# Designing a minibinder against the hydrolase YdeN

The target is YdeN, a hydrolase from Bacillota; the sequence used here may be one domain of it. Its site is made mostly of loops and mixes hydrophobic side chains, acidic side chains and exposed backbone.

Target sequence: MNKQAQDKNGYILHGFDASSTRHWFPWLNKFLTDKGAITESIDMPTPAQPDCRTWLSFLSERITRISSNTYFVAHSLGCITTLRYLQTLGAPIGGVVLVSGFDQPIPGFSFLDAFTATSLDYDLLSRIIPNRAVVSAMDDPIVPHEFSRSFAERFDAVFYETKTGGHYLDADGVTTLPIVADVLSRMMK

Starting minibinder, 64 residues: DDSAERSVAAAFAFFFRAVFSRFRRRGGSDDDGPAALFDFMDDEDLEYLERLLRQYRRARRRRR

Computed backbone of the complex, before any changes:
Amino acid sequence: MNKQAQDKNGYILHGFDASSTRHWFPWLNKFLTDKGAITESIDMPTPAQPDCRTWLSFLSERITRISSNTYFVAHSLGCITTLRYLQTLGAPIGGVVLVSGFDQPIPGFSFLDAFTATSLDYDLLSRIIPNRAVVSAMDDPIVPHEFSRSFAERFDAVFYETKTGGHYLDADGVTTLPIVADVLSRMMK
Amino acid sequence: DDSAERSVAAAFAFFFRAVFSRFRRRGGSDDDGPAALFDFMDDEDLEYLERLLRQYRRARRRRR
């Protein structure tokens, strides 16, 4: 029986100027659904003009299934958004896989600084999120690889890296991301 | 292979989409011409473009 994730549910959160139909998100959604999970890839409001408070309010209204069987996969700006949401909620979940994540200002993208302006409570987050992973490409030209490594260290997450992949965009040629599927599958066991 | 060059090129496209979005929010349009866009960019924008260009040239040299 290939229904390893039958009792699991998942959320996929995109980053700046993206959507649920971009990059590797449709592929991951299908991968999880094929394993029996109930998965939603969320379209954030005004993705080209993201606002931290608006994105957090939207998630609070949109997300209704939260339990120890709930998993989040997020990309880039979606990573810190996910953690801020979970910190506010304070409820235990199953795990997160944070792809190209960061918790500090990104050079050239200062209009995103509101998302990183306040520190996260990493003690709380590690207590409510037992399975924590960060994934980064060594050649990411947008979010420096060392930013994602430092983010993983502060979050006490397992850090995974690929030699290439850039920012893991469809423009980088990334429409599947097997390392994320593998990590997530191990978490859901 | 040219994966490093493609990654930096994607970063240029991403950056210019972000700059155009900000420019249009401030009342800019295509009718203003390209000089208006460059005048709109602040020093941080220009420094980032310089870093991206250096990264691209480095990646291109390593492709030889």

All structures and effects on binding come from computation, and none has been measured. Each variant is made from the running best and compared with it, beginning with the starting design, which has no reliably predicted position on the target. Edits always refer to binder residues.

## Helix 1 and the hydrophobic patch

Q: Is it true, as my colleague thinks, that the variant with Arg6Met and Ala18Leu binds more poorly than the starting design?

A: Yes, it is predicted to bind more poorly. Both edits add hydrophobic bulk to helix 1, and one removes a positive charge. Neither design is placed with confidence, so no contacts explain the result.

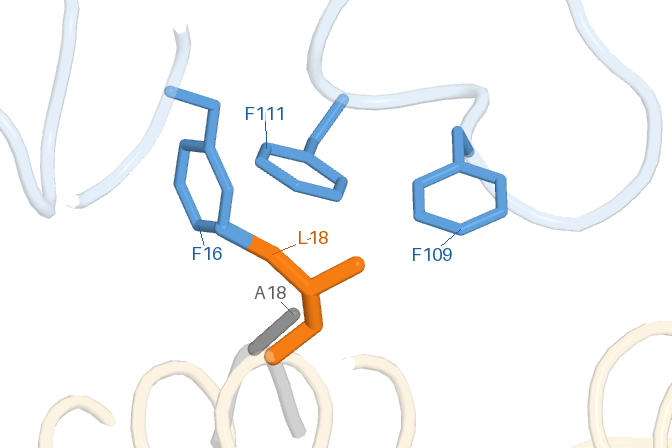
Ala18Leu, with the old side chain in gray, the new one in orange, and target Phe16, Phe109 and Phe111 in blue. Dashes in these pictures mark polar contacts in a single prediction; the discussion ignores those that don't recur across predictions.

Q: What do you predict Ala11Phe and Arg25Gln do to target engagement?

A: They probably weaken it. On helix 1, a methyl group grows into an aromatic side chain and a charged residue becomes neutral. The binder's placement stays uncertain, leaving the cause open, and the starting design remains the running best.

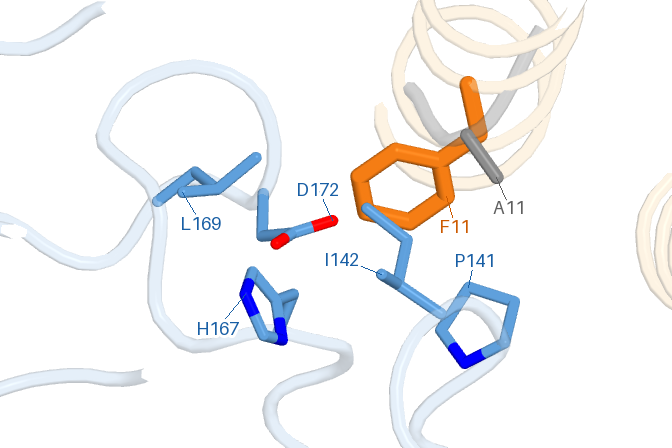
Ala11Phe beside target Pro141, Ile142, His167, Leu169 and Asp172.

Q: Is Phe14Leu with Asp45Glu an upgrade?

A: Yes, a large predicted upgrade. The binder now takes a well-defined position, with Leu14 of helix 1 against target Phe16 and Ile142, and Glu45 of helix 3 against target Gly108. Leucine may fit this hydrophobic patch better than a rigid ring, and glutamate reaches farther than aspartate. Either edit could be responsible, and both are carried forward.

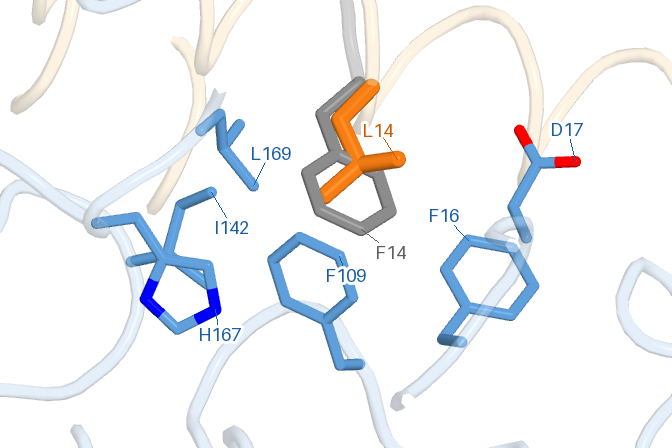
Phe14Leu among target Phe16, Asp17, Phe109, Ile142, His167 and Leu169.

## Along the face of helix 1

Q: My colleague expects Ser7His with Arg22Gln to bind more poorly than the running best. Do you agree?

A: No, it is predicted to bind more strongly. On helix 1, His7 keeps serine's hydrogen bond to target Asp172 and also rests against that residue and target Gly165 and Gly166. Glycines leave backbone exposed, which may suit a flat ring. Farther along, Gln22 settles against target Phe111, which arginine only grazed.

Binder Ala18 also gains contact with target Phe109, and binder Ser21 bonds to the backbone of target Ala48, while binder Arg6 loses its bond to the backbone of target Asp172. Both edits join the running best.

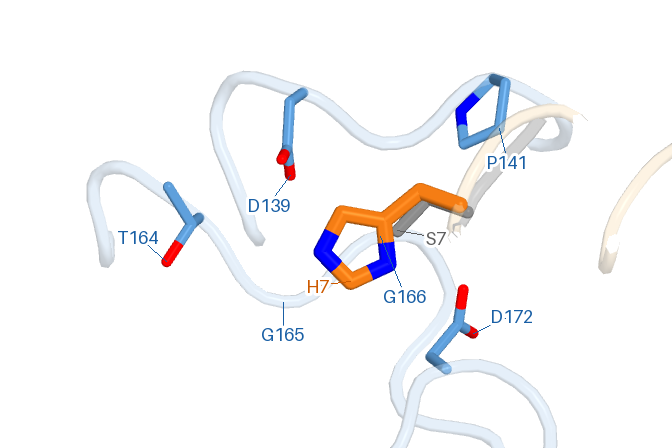
Ser7His near target Asp139, Gly165, Gly166 and Asp172.

Q: How should Ala18Ile and Leu52His affect engagement?

A: It is probably much weaker. Ala18 of helix 1 sat against target Phe16, Phe109 and Phe111, while Leu52 of helix 3 brushed target Pro141. Now the binder cannot be placed reliably. Branched isoleucine may crowd the rings, or polar histidine may unsettle the binder's fold. Neither edit is kept.

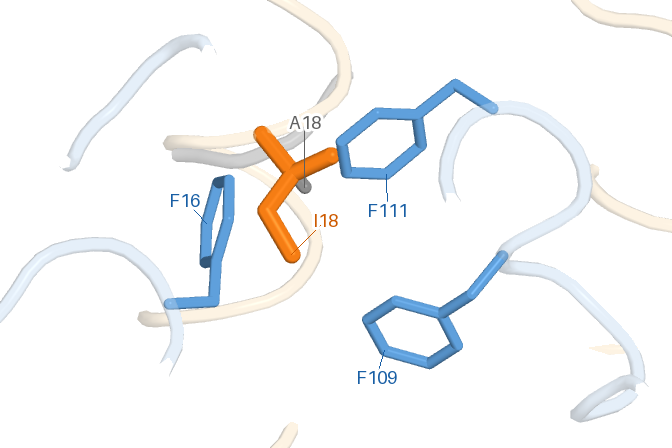
Ala18Ile facing target Phe16, Phe109 and Phe111.

Q: Does His7Ser with Gln55Tyr count as an upgrade?

A: No, it is a predicted downgrade. Ser7 still hydrogen-bonds to target Asp172 but gives up the ring's contact with target Gly165 and Gly166. On helix 3, Tyr55 loses glutamine's faint touch on target Pro141. This supports a role for His7 without isolating it, and the running best stands.

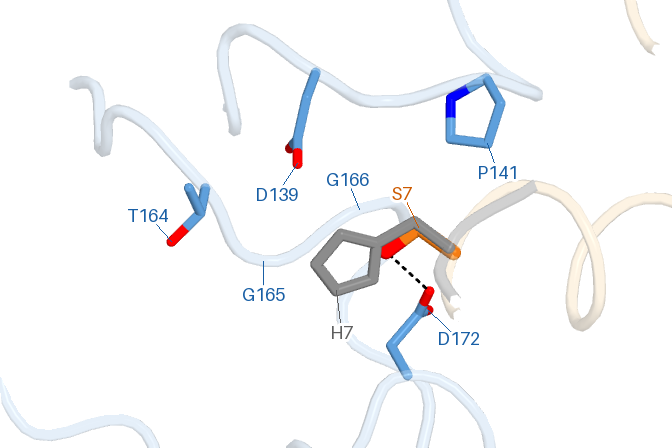
His7Ser near target Gly165, Gly166 and Asp172.

## Around target Gly108 and Phe109

Q: Does the variant with Tyr48Arg and Arg51Leu bind more poorly, as my colleague suspects?

A: Yes, the prediction sides with your colleague. On helix 3, Tyr48 lay against target Gly108 and Phe109 and hydrogen-bonded to the backbone of target Pro141. Arg48 stays on target Gly108 and bonds to the target backbone at Pro107, Pro141 and Ile142, but leaves Phe109. Leu51 loses a light contact with target Pro107, and binder Arg17 now lies near the like charge of target Arg22. The added hydrogen bonds apparently cannot offset these changes, and both edits are dropped.

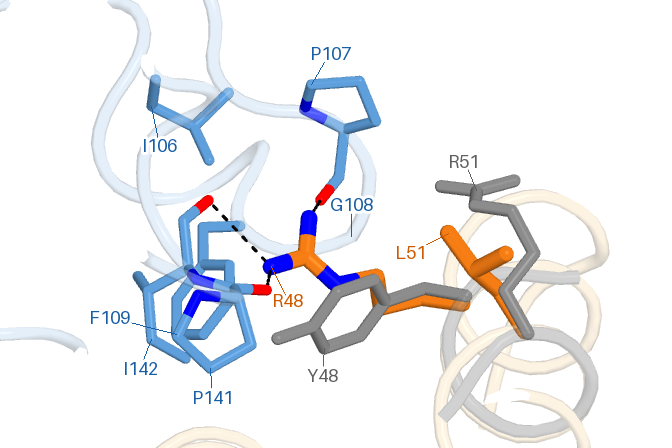
Tyr48Arg and Arg51Leu with target Pro107, Gly108, Phe109, Pro141 and Ile142.

Q: What follows for engagement from Ala18Lys and Arg51Lys?

A: Probably weaker engagement. Lys18 retains alanine's contacts with the target phenylalanines and adds a hydrogen bond to the backbone of target Gly108. However, Lys51 no longer brushes target Pro107, and binder Phe15 slips off target Gly108. Shielding a charge from water among the rings may cost more than the new bond returns. The running best is unchanged.

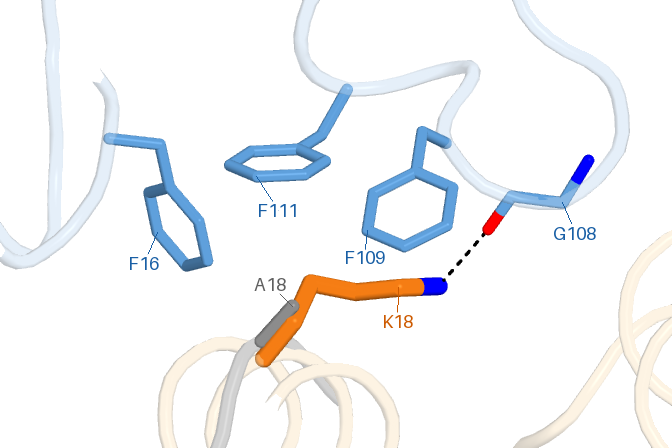
Ala18Lys with target Phe16, Gly108, Phe109 and Phe111.

Q: Are Ala18Leu and Gln22Phe together an upgrade?

A: No, a computed downgrade. Leu18 meets the same target rings as alanine, and Phe22 extends beyond target Phe111 to Gln49 and Pro50. Binder Leu14 gains contact with target Asp17, and binder Ser21 adds contacts with target Ala48 and Gln49. These gains do not explain the outcome, though the extra bulk might strain the fit. The variant is set aside.

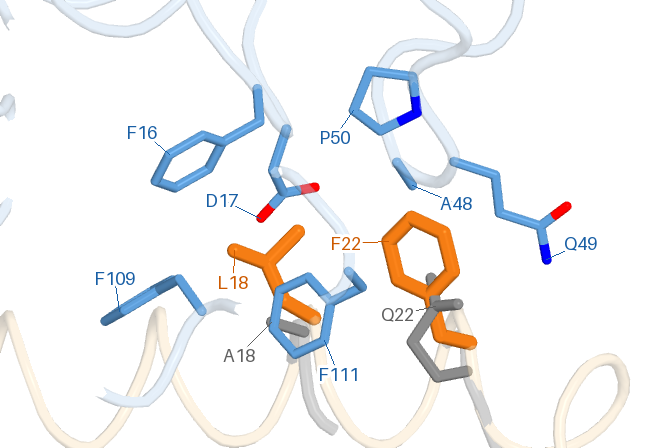
Ala18Leu and Gln22Phe with target Phe16, Gln49, Pro50, Phe109 and Phe111.

Q: My colleague thinks Ala9Arg with Tyr48Phe weakens binding. What is your opinion?

A: Predicted binding is comparable. Position 9 on helix 1 has no lasting target contact with either side chain. Phe48 lacks the hydroxyl and loses the bond to target Pro141, but stays against target Gly108 and Phe109 and adds Ile142. Binder Ala10 gains target Asp172 as binder Phe15 leaves target Gly108. The ring at 48 seems to matter more than its hydroxyl. Neither edit is adopted.

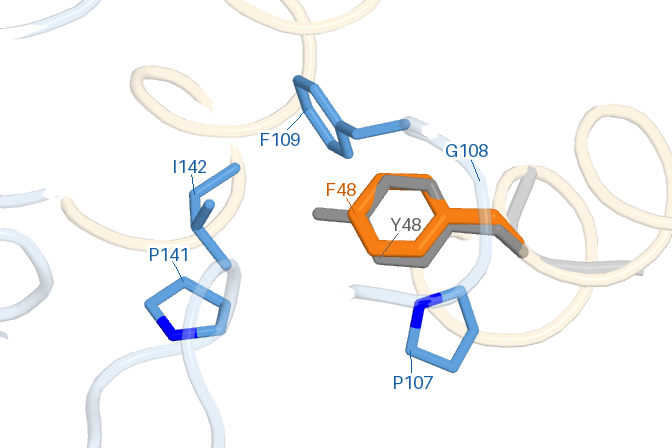
Tyr48Phe beside target Gly108, Phe109, Pro141 and Ile142.

## The target's aspartates and neighbouring loops

Q: What would you forecast for engagement with Arg17Leu and Gln22Ser?

A: Probably far weaker engagement. Binder Arg17, on helix 1, formed a salt bridge with target Asp17, whereas uncharged leucine only skims target Phe16 and Asp17. The shorter Ser22 scarcely reaches target Phe111. Losing the charge pair is a plausible cause, though both edits thin the interface, and neither is kept.

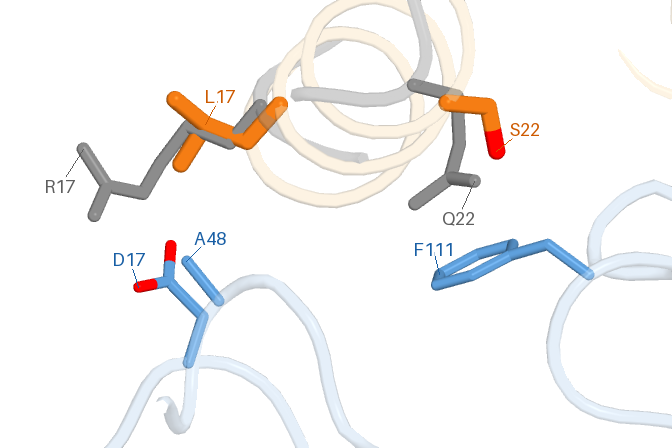
Arg17Leu and Gln22Ser with target Asp17, Ala48 and Phe111.

Q: Is Asp1Met with His7Arg an upgrade?

A: No, a large predicted downgrade. Position 1, in the binder's opening loop, holds no stable contact before or after. Arg7 still lies against target Gly165, Gly166 and Asp172 and gains a salt bridge with target Asp139, but the hydrogen bond to Asp172 disappears. Both serine and histidine make that bond, so its loss may matter, although Asp1Met could contribute. His7 stays.

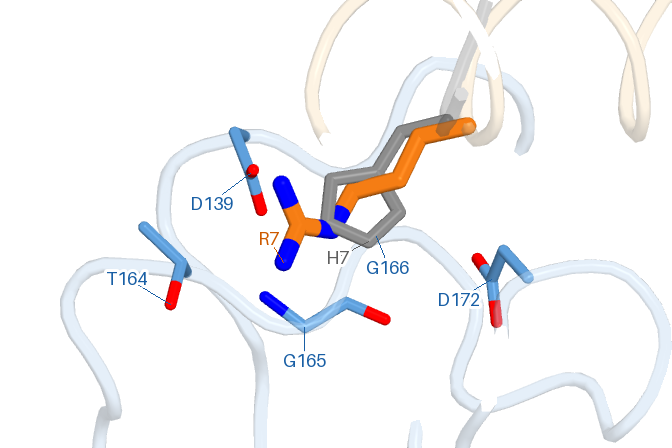
His7Arg with target Asp139, Gly165, Gly166 and Asp172.

Q: Is my colleague justified in expecting poorer binding from Phe15Tyr with Tyr48Val?

A: Yes, modelled binding is poorer. Tyr15 on helix 1 keeps phenylalanine's contacts with target Gly108 and Phe109 and bonds to the Gly108 backbone. Val48 only grazes target Pro107 and Gly108, losing tyrosine's ring contacts and hydrogen bond, and binder Ala18 leaves target Phe109.

Binder Ala10, Glu44 and Arg51 gain contacts with target Asp172, Gly108 and Pro141, respectively. Even so, valine seems too small to replace the ring. Both edits are discarded.

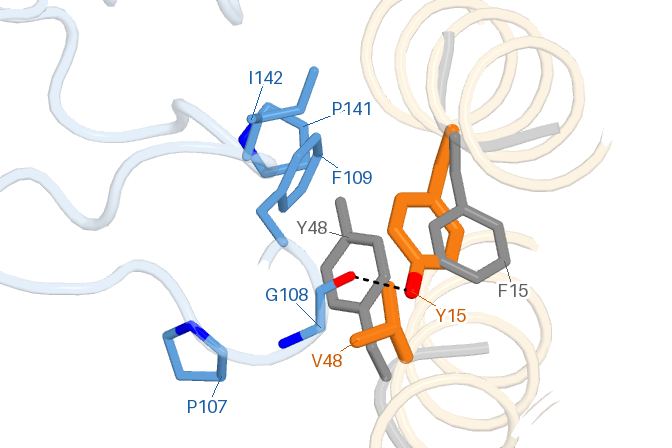
Tyr48Val and Phe15Tyr with target Pro107, Gly108, Phe109 and Pro141.

Q: How do you expect engagement to respond to Ala10Ile and Arg17His?

A: It probably falls sharply. On helix 1, Ile10 adds target Asp172 to alanine's contact with target Ala171, while His17 replaces the salt bridge to target Asp17 with a hydrogen bond. Binder Tyr48 gains target Pro107, but binder Arg6 leaves target Asp172 and binder Ser21 loses its bond to target Ala48. Shorter and mostly neutral, histidine is likely a poor substitute for arginine, though isoleucine may also shift the helix. The running best holds.

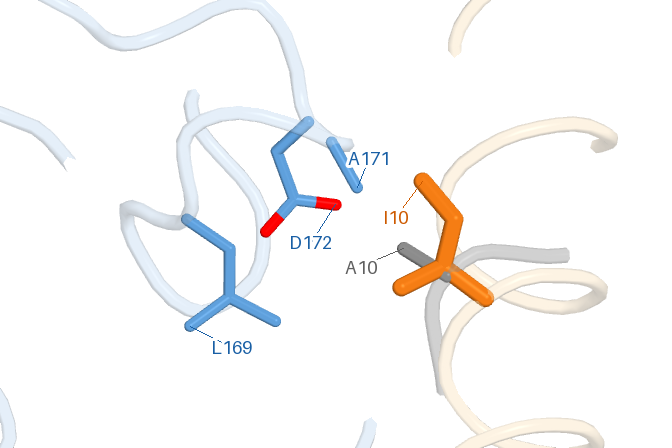
Ala10Ile beside target Leu169, Ala171 and Asp172.

## Helix 3 and the rim of the site

Q: Would you call Glu44Asp with Gln55Arg an upgrade?

A: Yes, a predicted upgrade. On helix 3, Asp44 keeps glutamate's contact with target Pro107 and adds a hydrogen bond to the backbone of target Gly108. Arg55 rests on target Pro141, which glutamine hardly reached, and bonds to the backbone of target Asp139. Binder Tyr48 also gains target Pro107, and the backbone of binder Ser21 bonds to target Gln49. The shorter acid and longer donor may each match the distance to a target loop. Both edits are carried forward.

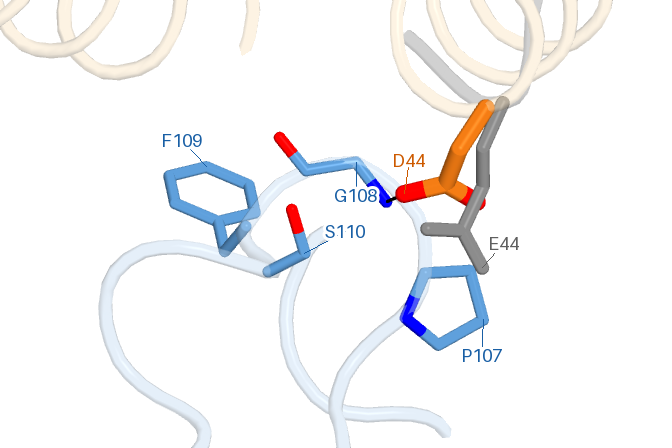
Glu44Asp next to target Pro107, Gly108, Phe109 and Ser110.

Q: Is it true, as my colleague says, that Ser3Glu with Ser21Thr binds more poorly than the running best?

A: No, computed binding is comparable. Early in helix 1, Ser3 had no stable contact, whereas Glu3 touches and hydrogen-bonds to target Thr164 but approaches the like charge of target Asp139. Thr21 leans on target Gln49 in place of serine's hydrogen bonds to target Ala48 and Gln49. Gains and losses may cancel, and neither edit is kept.

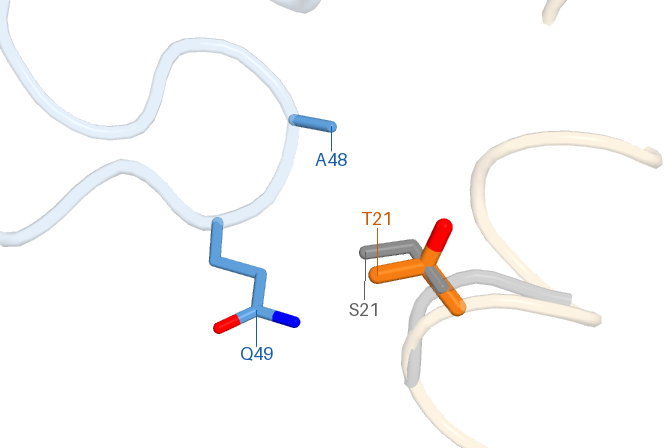
Ser21Thr beside target Ala48 and Gln49.

Q: What consequence do you predict for engagement from Ser3Glu with Ser29Asp?

A: Probably little or no change. Glu3 again bonds to target Thr164 while lying near target Asp139, and binder loop position 29 makes no lasting contact as serine or aspartate. Repulsion may offset the new bond, or this edge may simply matter little. The running best remains.

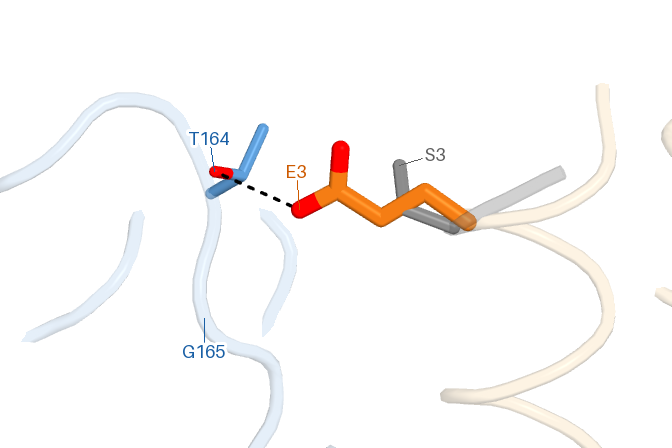
Ser3Glu beside target Thr164 and Gly165.

## The whole interface

The overall best design carries Ser7His, Phe14Leu, Arg22Gln, Glu44Asp, Asp45Glu and Gln55Arg. It has a confidently modelled interface and is predicted to bind far better than the start.

Final sequence: DDSAERHVAAAFALFFRAVFSQFRRRGGSDDDGPAALFDFMDDDELEYLERLLRRYRRARRRRR

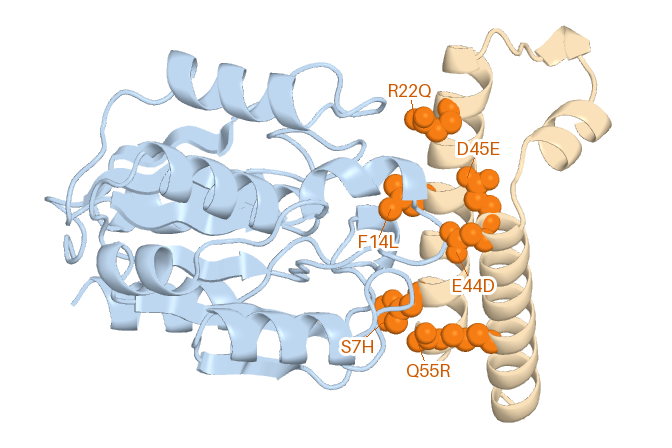
The final complex, with the target in pale blue, the binder in pale orange, and side chains that differ from the start as orange spheres.

Because the edits come in pairs, preferences at single positions are inferences. On binder helix 1, the predictions favor histidine at 7 against target Gly165, Gly166 and Asp172, leucine at 14 against target Phe16 and Ile142, and arginine at 17 paired with target Asp17. They also favor a small alanine at 18 among the target phenylalanines and a neutral glutamine at 22 on target Phe111.

On helix 3, they favor an aromatic ring at 48 over target Gly108 and Phe109, with binder Asp44 and Arg55 hydrogen-bonding to target backbone and binder Glu45 resting on target Gly108. They argue against enlarging position 18, losing the salt bridge at 17, removing the ring at 48, or replacing His7 with serine or arginine, even when new contacts appear in exchange.